A binder for this site on the TRASH domain-containing protein had to cover sulfur-bearing and hydrocarbon side chains while accommodating the charged groups beside them. Cysteine, methionine, valine and proline offer mainly shape and dispersion forces, whereas glutamate, lysine and exposed loop backbone need either water or a polar partner.

Target sequence: MSAPRSTSSPKKRKGGENVATDPVCEMEVDPEEAPATTEYEGNTYYFCCPVCKEKFEKEPEKYVDY

Starting design, a helical minibinder of 84 residues: SPELARKIRRNLNINRDALRESMRKIRRGELVDLQYLALTRARIRKLQRLIVEHRLSPALRRMADAVARQNAAVMRAAARLRNQ

Backbone model:
């Protein structure tokens, strides 16, 4: 049984906003307005567009580090 | 901002390649989700606005405009296939 890894899209505050980083293109994404999301190994990832979600889902290990 | 320009270019490249694949699918007679294409259009419009607001290079602006035109062409082709 593996412990969950903390590999969620990075979130940082910018001027009081809660933002995540799309793991594929590295653009900042507002989690409340993200057009696409997925869950992978217990973590939620947010994407700026559906294309980035597709690329992530094809090779998730490419975009997440241990 | 050189970092912002790099990220925008990366996002544009990703979307351009996906649009090329969408057009190949349409030419083979495969349906492509119009909502997927509309969300892509919204993303490209946001990138166009960022390029203008941050006064990024004319080359990047030309690239974004080209990807926007490609998206429109793919959307038209997808709609035509659905109406057959």
């Amino acid at each position: 049984m593996s412990a969950p890894r903390s590999t969620s899209s990075p979130k940082k505050r910018k001027g009081g906003e809660n933002v995540a980083t799309d793991p594929v293109c590295e653009m900042e994404v507002d989690p409340e307005e993200a057009p696409a999301t997925t869950e992978y190994e217990g973590n939620t990832y947010y994407f700026c567009c559906p294309v980035c979600k597709e690329k992530f889902e094809k090779e998730p290990e490419k975009y997440v580090d241990y | 901002s050189p970092e912002l320009a790099r990220k925008i270019r990366r996002n544009l490249n990703i979307n351009r390649d996906a649009l090329r694949e969408s057009m190949r699918k349409i030419r083979r007679g495969e349906l492509v989700d119009l909502q997927y294409l509309a969300l892509t259009r919204a993303r490209i419009r946001k990138l166009q606005r960022l390029i203008v607001e941050h006064r990024l290079s004319p080359a990047l602006r030309r690239m974004a405009d080209a990807v926007a035109r490609q998206n429109a062409a793919v959307m038209r082709a997808a709609a035509r296939l659905r109406n057959q």

The binder's first helix lay along target C25, E26 and M27 and reached V51, C52 and K55. Its second helix covered the target's C48–C49 loop and the helical residues P50, V51 and E54. All structures and binding effects described here came from computation, not measurement. Each round edited the best binder so far, called the template.

## Round 1: L39D

L39, on the binder's second helix, rested against target P50. With aspartate in its place, the design ranked worse and was set aside. No reliable binding pose emerged, but a short, charged side chain was plausibly a poor partner for the nonpolar proline ring.

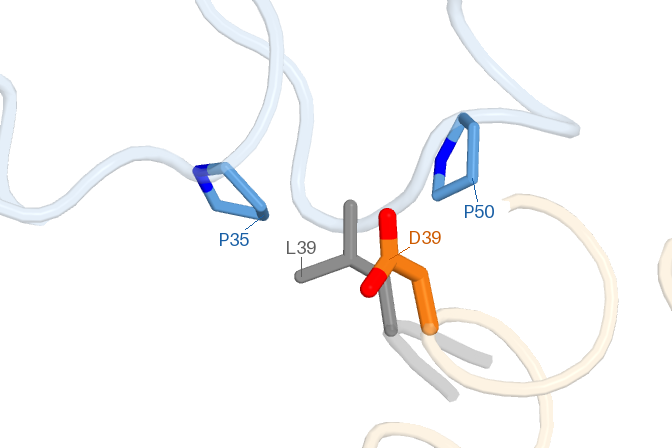
L39D near target P35 and P50, with the old side chain in gray, the new one in orange and target residues in blue. The close-ups each come from a single predicted structure, whose polar contacts are dashed; the text follows the consensus of the predictions, so the two can differ.

## Round 2: N11L

Leucine replaced N11, a first-helix residue in contact with target C25. The variant underperformed severely in silico, and its placement on the target was uncertain. Leucine is close to asparagine in size, so the loss may have reflected a need for the amide's polarity or flat shape.

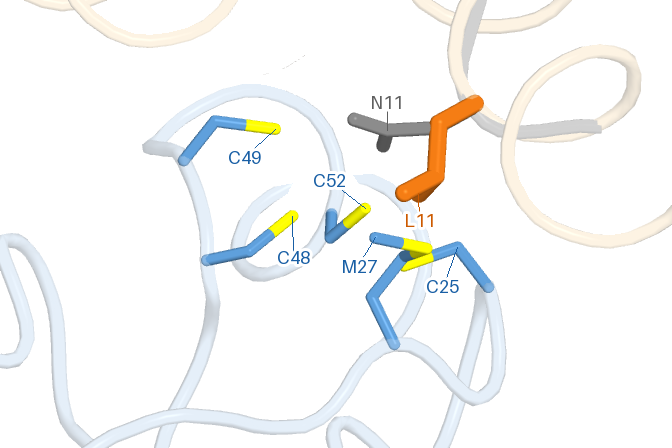
N11L overlaid on the template's pose, with target C25, M27, C48, C49 and C52.

## Round 3: N15V and K46A

N15, on the first helix, only grazed target C49 and V51, while K46, on the second, had no consistent partner. Changing them to valine and alanine was predicted to stabilize the complex greatly, and this design became the template.

The contacts did little to explain the gain. V15 still only brushed the same residues, A46 remained unengaged, and binder I14 lost its contact with target V51. Valine may have been cheaper to desolvate beside a nonpolar patch, and alanine may have steadied its helix, but neither edit was tested alone.

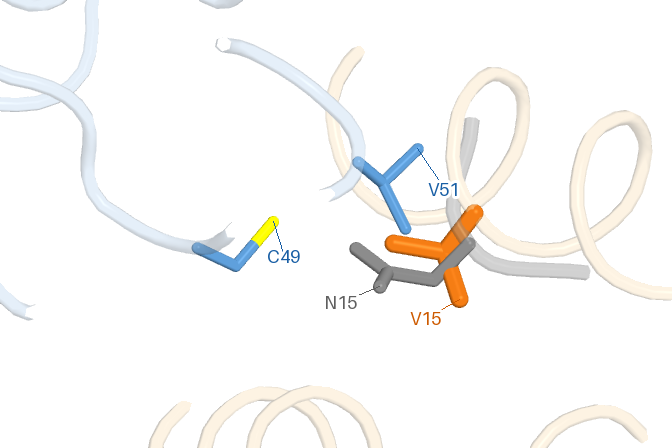
N15V beside target C49 and V51.

## Round 4: I8D

Binder I8, which leaned on target M27, became aspartate. The design ranked far worse than the new template and gave no dependable pose. A carboxylate probably could not replace the hydrophobic surface that isoleucine had offered the methionine.

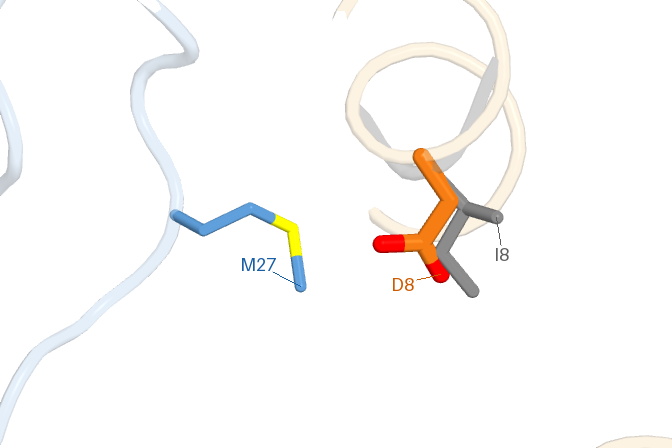
I8D superimposed on the template's pose beside target M27.

## Round 5: N11M

Binder N11, still against target C25, was changed to methionine. The edit was predicted to destabilize the complex severely, and the bound arrangement was unresolved. Since both branched and flexible hydrophobic replacements had fared badly, this cysteine-rich spot seemed to prefer a compact polar group.

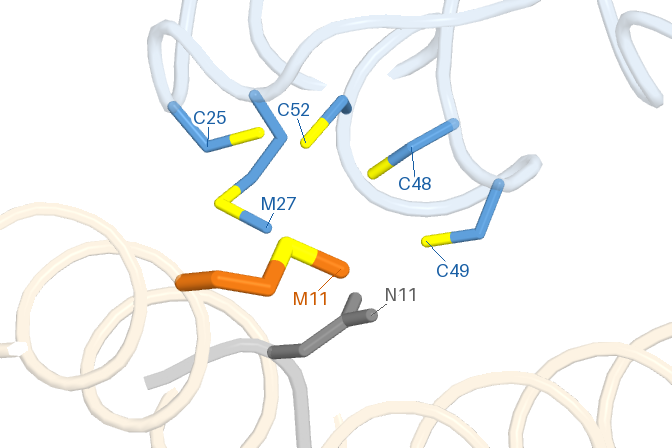
N11M among target C25, M27, C48, C49 and C52.

## Round 6: R43H

On the second helix, histidine replaced R43, which lay across target C48 and C49. The variant outperformed the template in silico and was carried forward.

H43 kept both contacts and added a hydrogen bond to the backbone of target C48, while binder V15 settled against target V51. The shorter, less flexible side chain probably held a polar group at a suitable distance from the loop backbone.

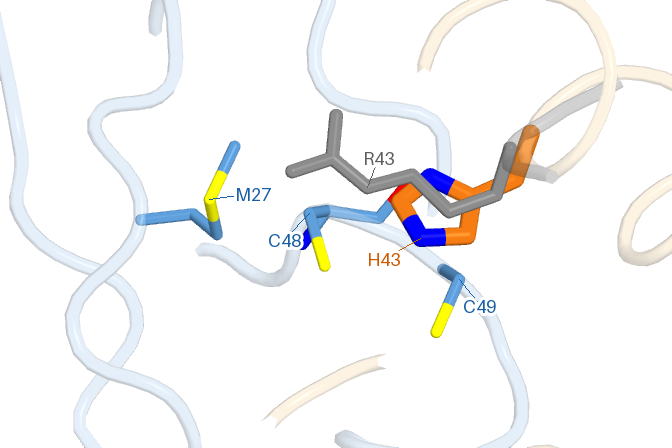
R43H with target M27, C48 and C49.

## Round 7: I14D and L39Y

Aspartate replaced I14, which touched target C25 and K55, and tyrosine replaced L39 over target P50. Together they ranked far worse.

D14 formed a salt bridge with target K55 but left C25. Y39 reached target P35 as well as P50, and binder T40 met target C49. However, binder R6 lost its salt bridge to target E26, and binder R10 and V15 no longer packed against target C25 and V51, respectively. The new ion pair apparently failed to repay these losses, although the blame could not be assigned to either edit.

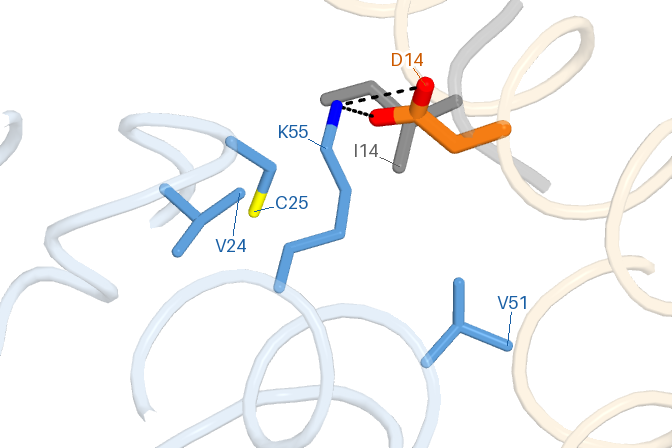
I14D with target V24, C25, V51 and K55.

## Round 8: I14L and A18H

Leucine took the place of I14 beside target C25 and K55, and histidine that of A18, one turn along and against target V51. In silico, the pair underperformed by a wide margin.

L14 kept only target K55, while H18 retained V51 and hydrogen-bonded to target E54. Binder K7 and Y36 gained hydrogen bonds to the target backbone, but Y36 lost its packing against target E54, and binder R6 its salt bridge. The larger residue at position 18 may have shifted the fit at a cost that extra hydrogen bonds did not cover.

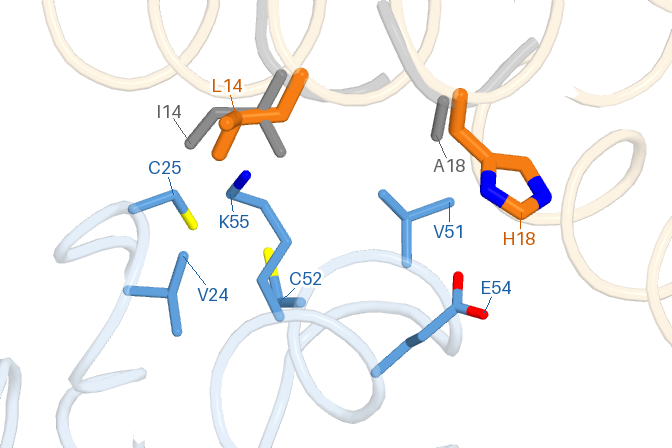
I14L and A18H with target V24, C25, V51, C52, E54 and K55.

## Round 9: K7E and I8V

Binder K7, lying along target E26 and M27, became glutamate, and I8, also on M27, was trimmed to valine. The prediction was a strongly destabilized complex with no trustworthy pose. Repulsion from target E26 and thinner coverage of the methionine were both plausible causes.

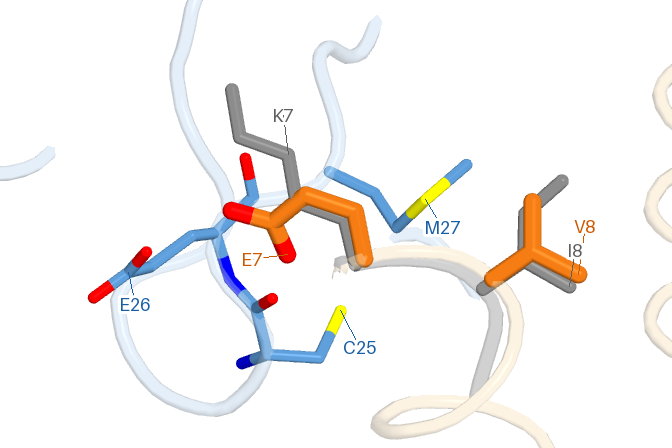
K7E and I8V placed on the template's pose, with target C25, E26 and M27.

## Round 10: I14Q and A18M

Glutamine replaced I14 at target C25 and K55, and methionine replaced A18 at target V51. The design ranked far worse and could not be positioned with confidence. Added polarity at position 14, crowding at position 18, or both could have been responsible.

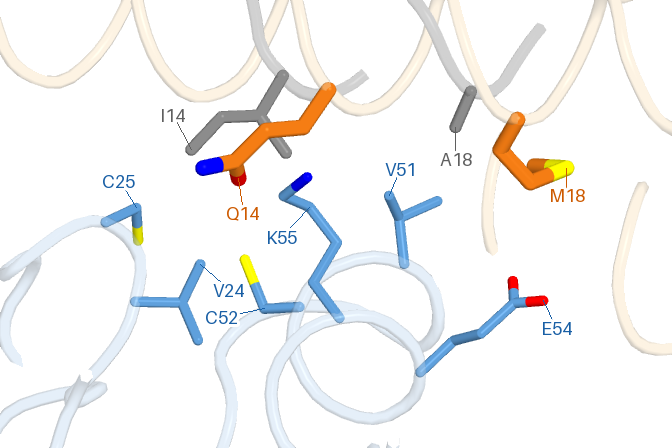
I14Q and A18M near target V24, C25, V51, C52, E54 and K55.

## Round 11: T40E and L50F

Both edits fell on the second helix, where T40 skimmed target P50 and V51 and L50 only just reached target M27. The variant underperformed heavily in silico.

E40 made contact with target V51, and F50 found no lasting partner. Meanwhile binder V15 came away from target V51, and binder L39 from target P50. Larger side chains at these marginal positions may have displaced better-matched nonpolar contacts.

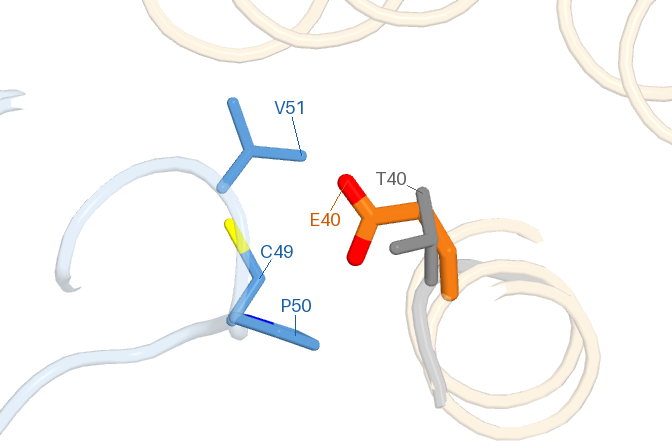
T40E beside target C49, P50 and V51.

## Round 12: A18M and Y36F

Methionine replaced A18 beside target V51, and phenylalanine replaced Y36, which covered target P50, V51 and E54 and hydrogen-bonded to that glutamate. The combination was predicted to destabilize the complex greatly.

Both positions kept their packing partners, and binder T40 gained target V51, but the hydrogen bond vanished with the hydroxyl. Either edit could have mattered. Every design that enlarged A18 had ranked far worse, though always with a second edit present.

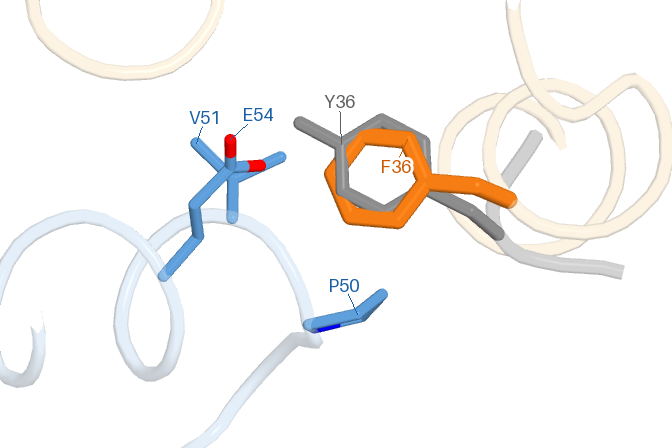
Y36F against target P50, V51 and E54.

## Round 13: R10Y and Y36F

Y36F was now paired with tyrosine in place of R10, which touched target C25 and hydrogen-bonded to the backbone of target V24. This design ranked worse.

Y10 and F36 preserved the packing but neither hydrogen bond, while binder K7 gained one to the backbone of target E26. The poor showing of both Y36F designs suggested that the hydroxyl was useful, without isolating its effect.

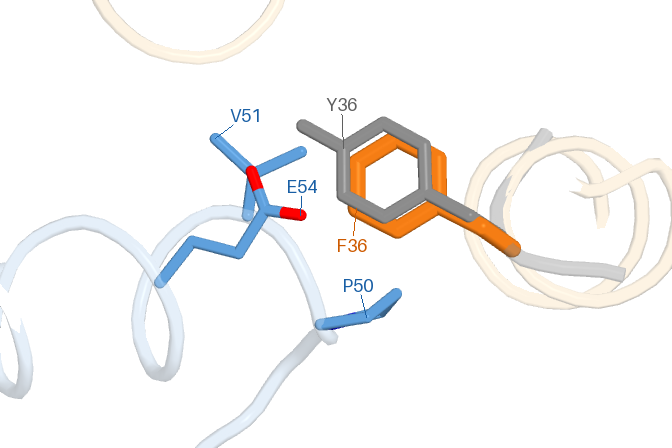
Y36F with target P50, V51 and E54 nearby.

## Round 14: I14L

Binder I14, the neighbor of target C25 and K55, was changed to leucine alone. The ranking was essentially unchanged, and the template was retained.

As in round 8, L14 lost target C25 and binder R6 lost its salt bridge to target E26. Those contacts therefore appeared dispensable, and the earlier drop pointed to A18H, alone or in combination with leucine.

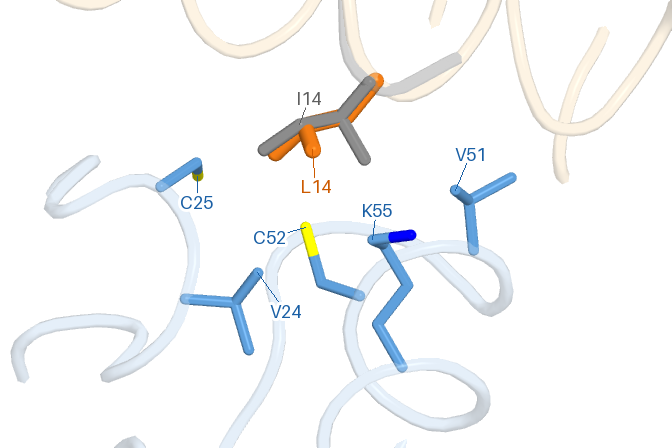
I14L with target V24, C25, V51, C52 and K55.

## Round 15: A66E

Glutamate replaced A66, a third-helix residue with no persistent target contact. The variant ranked about level with the template and was not adopted. E66 also stayed clear of the target, where its charge probably remained solvated.

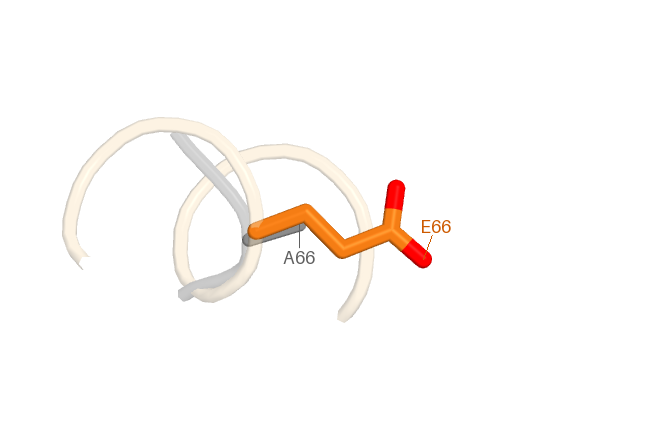
A66E, with no target residue near enough to be drawn.

## Round 16: L39A and H43Q

Alanine replaced L39 over target P50, and glutamine replaced H43, which contacted target C48 and C49 and bonded to the C48 backbone. A large destabilization of the complex was predicted.

Both new residues still touched the same partners, but the backbone hydrogen bond disappeared, as did the contact between binder V15 and target V51. The features gained in round 6 were thus undone, and reduced coverage of the proline may have added to the cost.

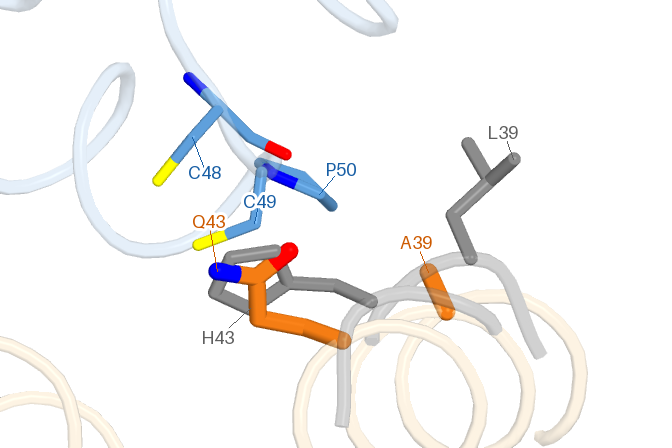
H43Q and L39A with target C48, C49 and P50.

## The resulting design

The best design carried N15V, R43H and K46A. It ranked far better than the starting binder, and its interface was predicted with confidence.

Final sequence: SPELARKIRRNLNIVRDALRESMRKIRRGELVDLQYLALTRAHIRALQRLIVEHRLSPALRRMADAVARQNAAVMRAAARLRNQ

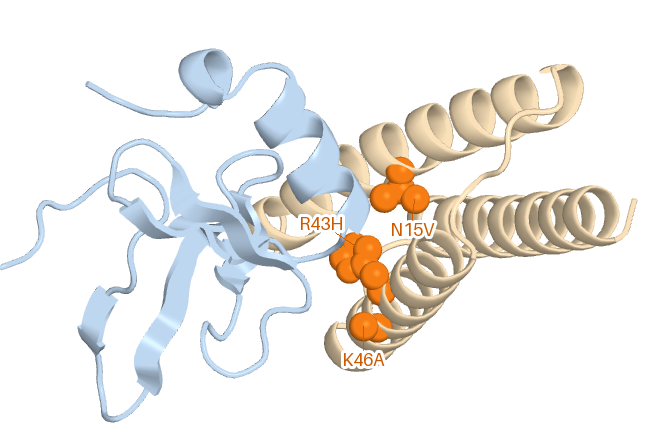
The final complex, with the target in pale blue, the binder in pale orange and the side chains changed from the start as orange spheres.

The predictions favored nonpolar binder side chains over the target's nonpolar ones: I8 on M27, V15 and a small A18 on V51, and L39 on P50. Valine at binder position 15 was supported only together with A46, and position 14 accepted isoleucine or leucine. The preferred polar groups were a compact N11 beside target C25, H43 bonded to the target C48 backbone and, less certainly, Y36 bonded to target E54, R10 to the target V24 backbone, and a positive K7 beside target E26.

The same predictions argued against aspartate at binder positions 8 and 39 and against leucine or methionine at 11. Paired edits also cautioned against polarity at 14, bulk at 18, and larger residues at 40 and 50. Added salt bridges and hydrogen bonds brought no predicted benefit in designs that gave up existing packing.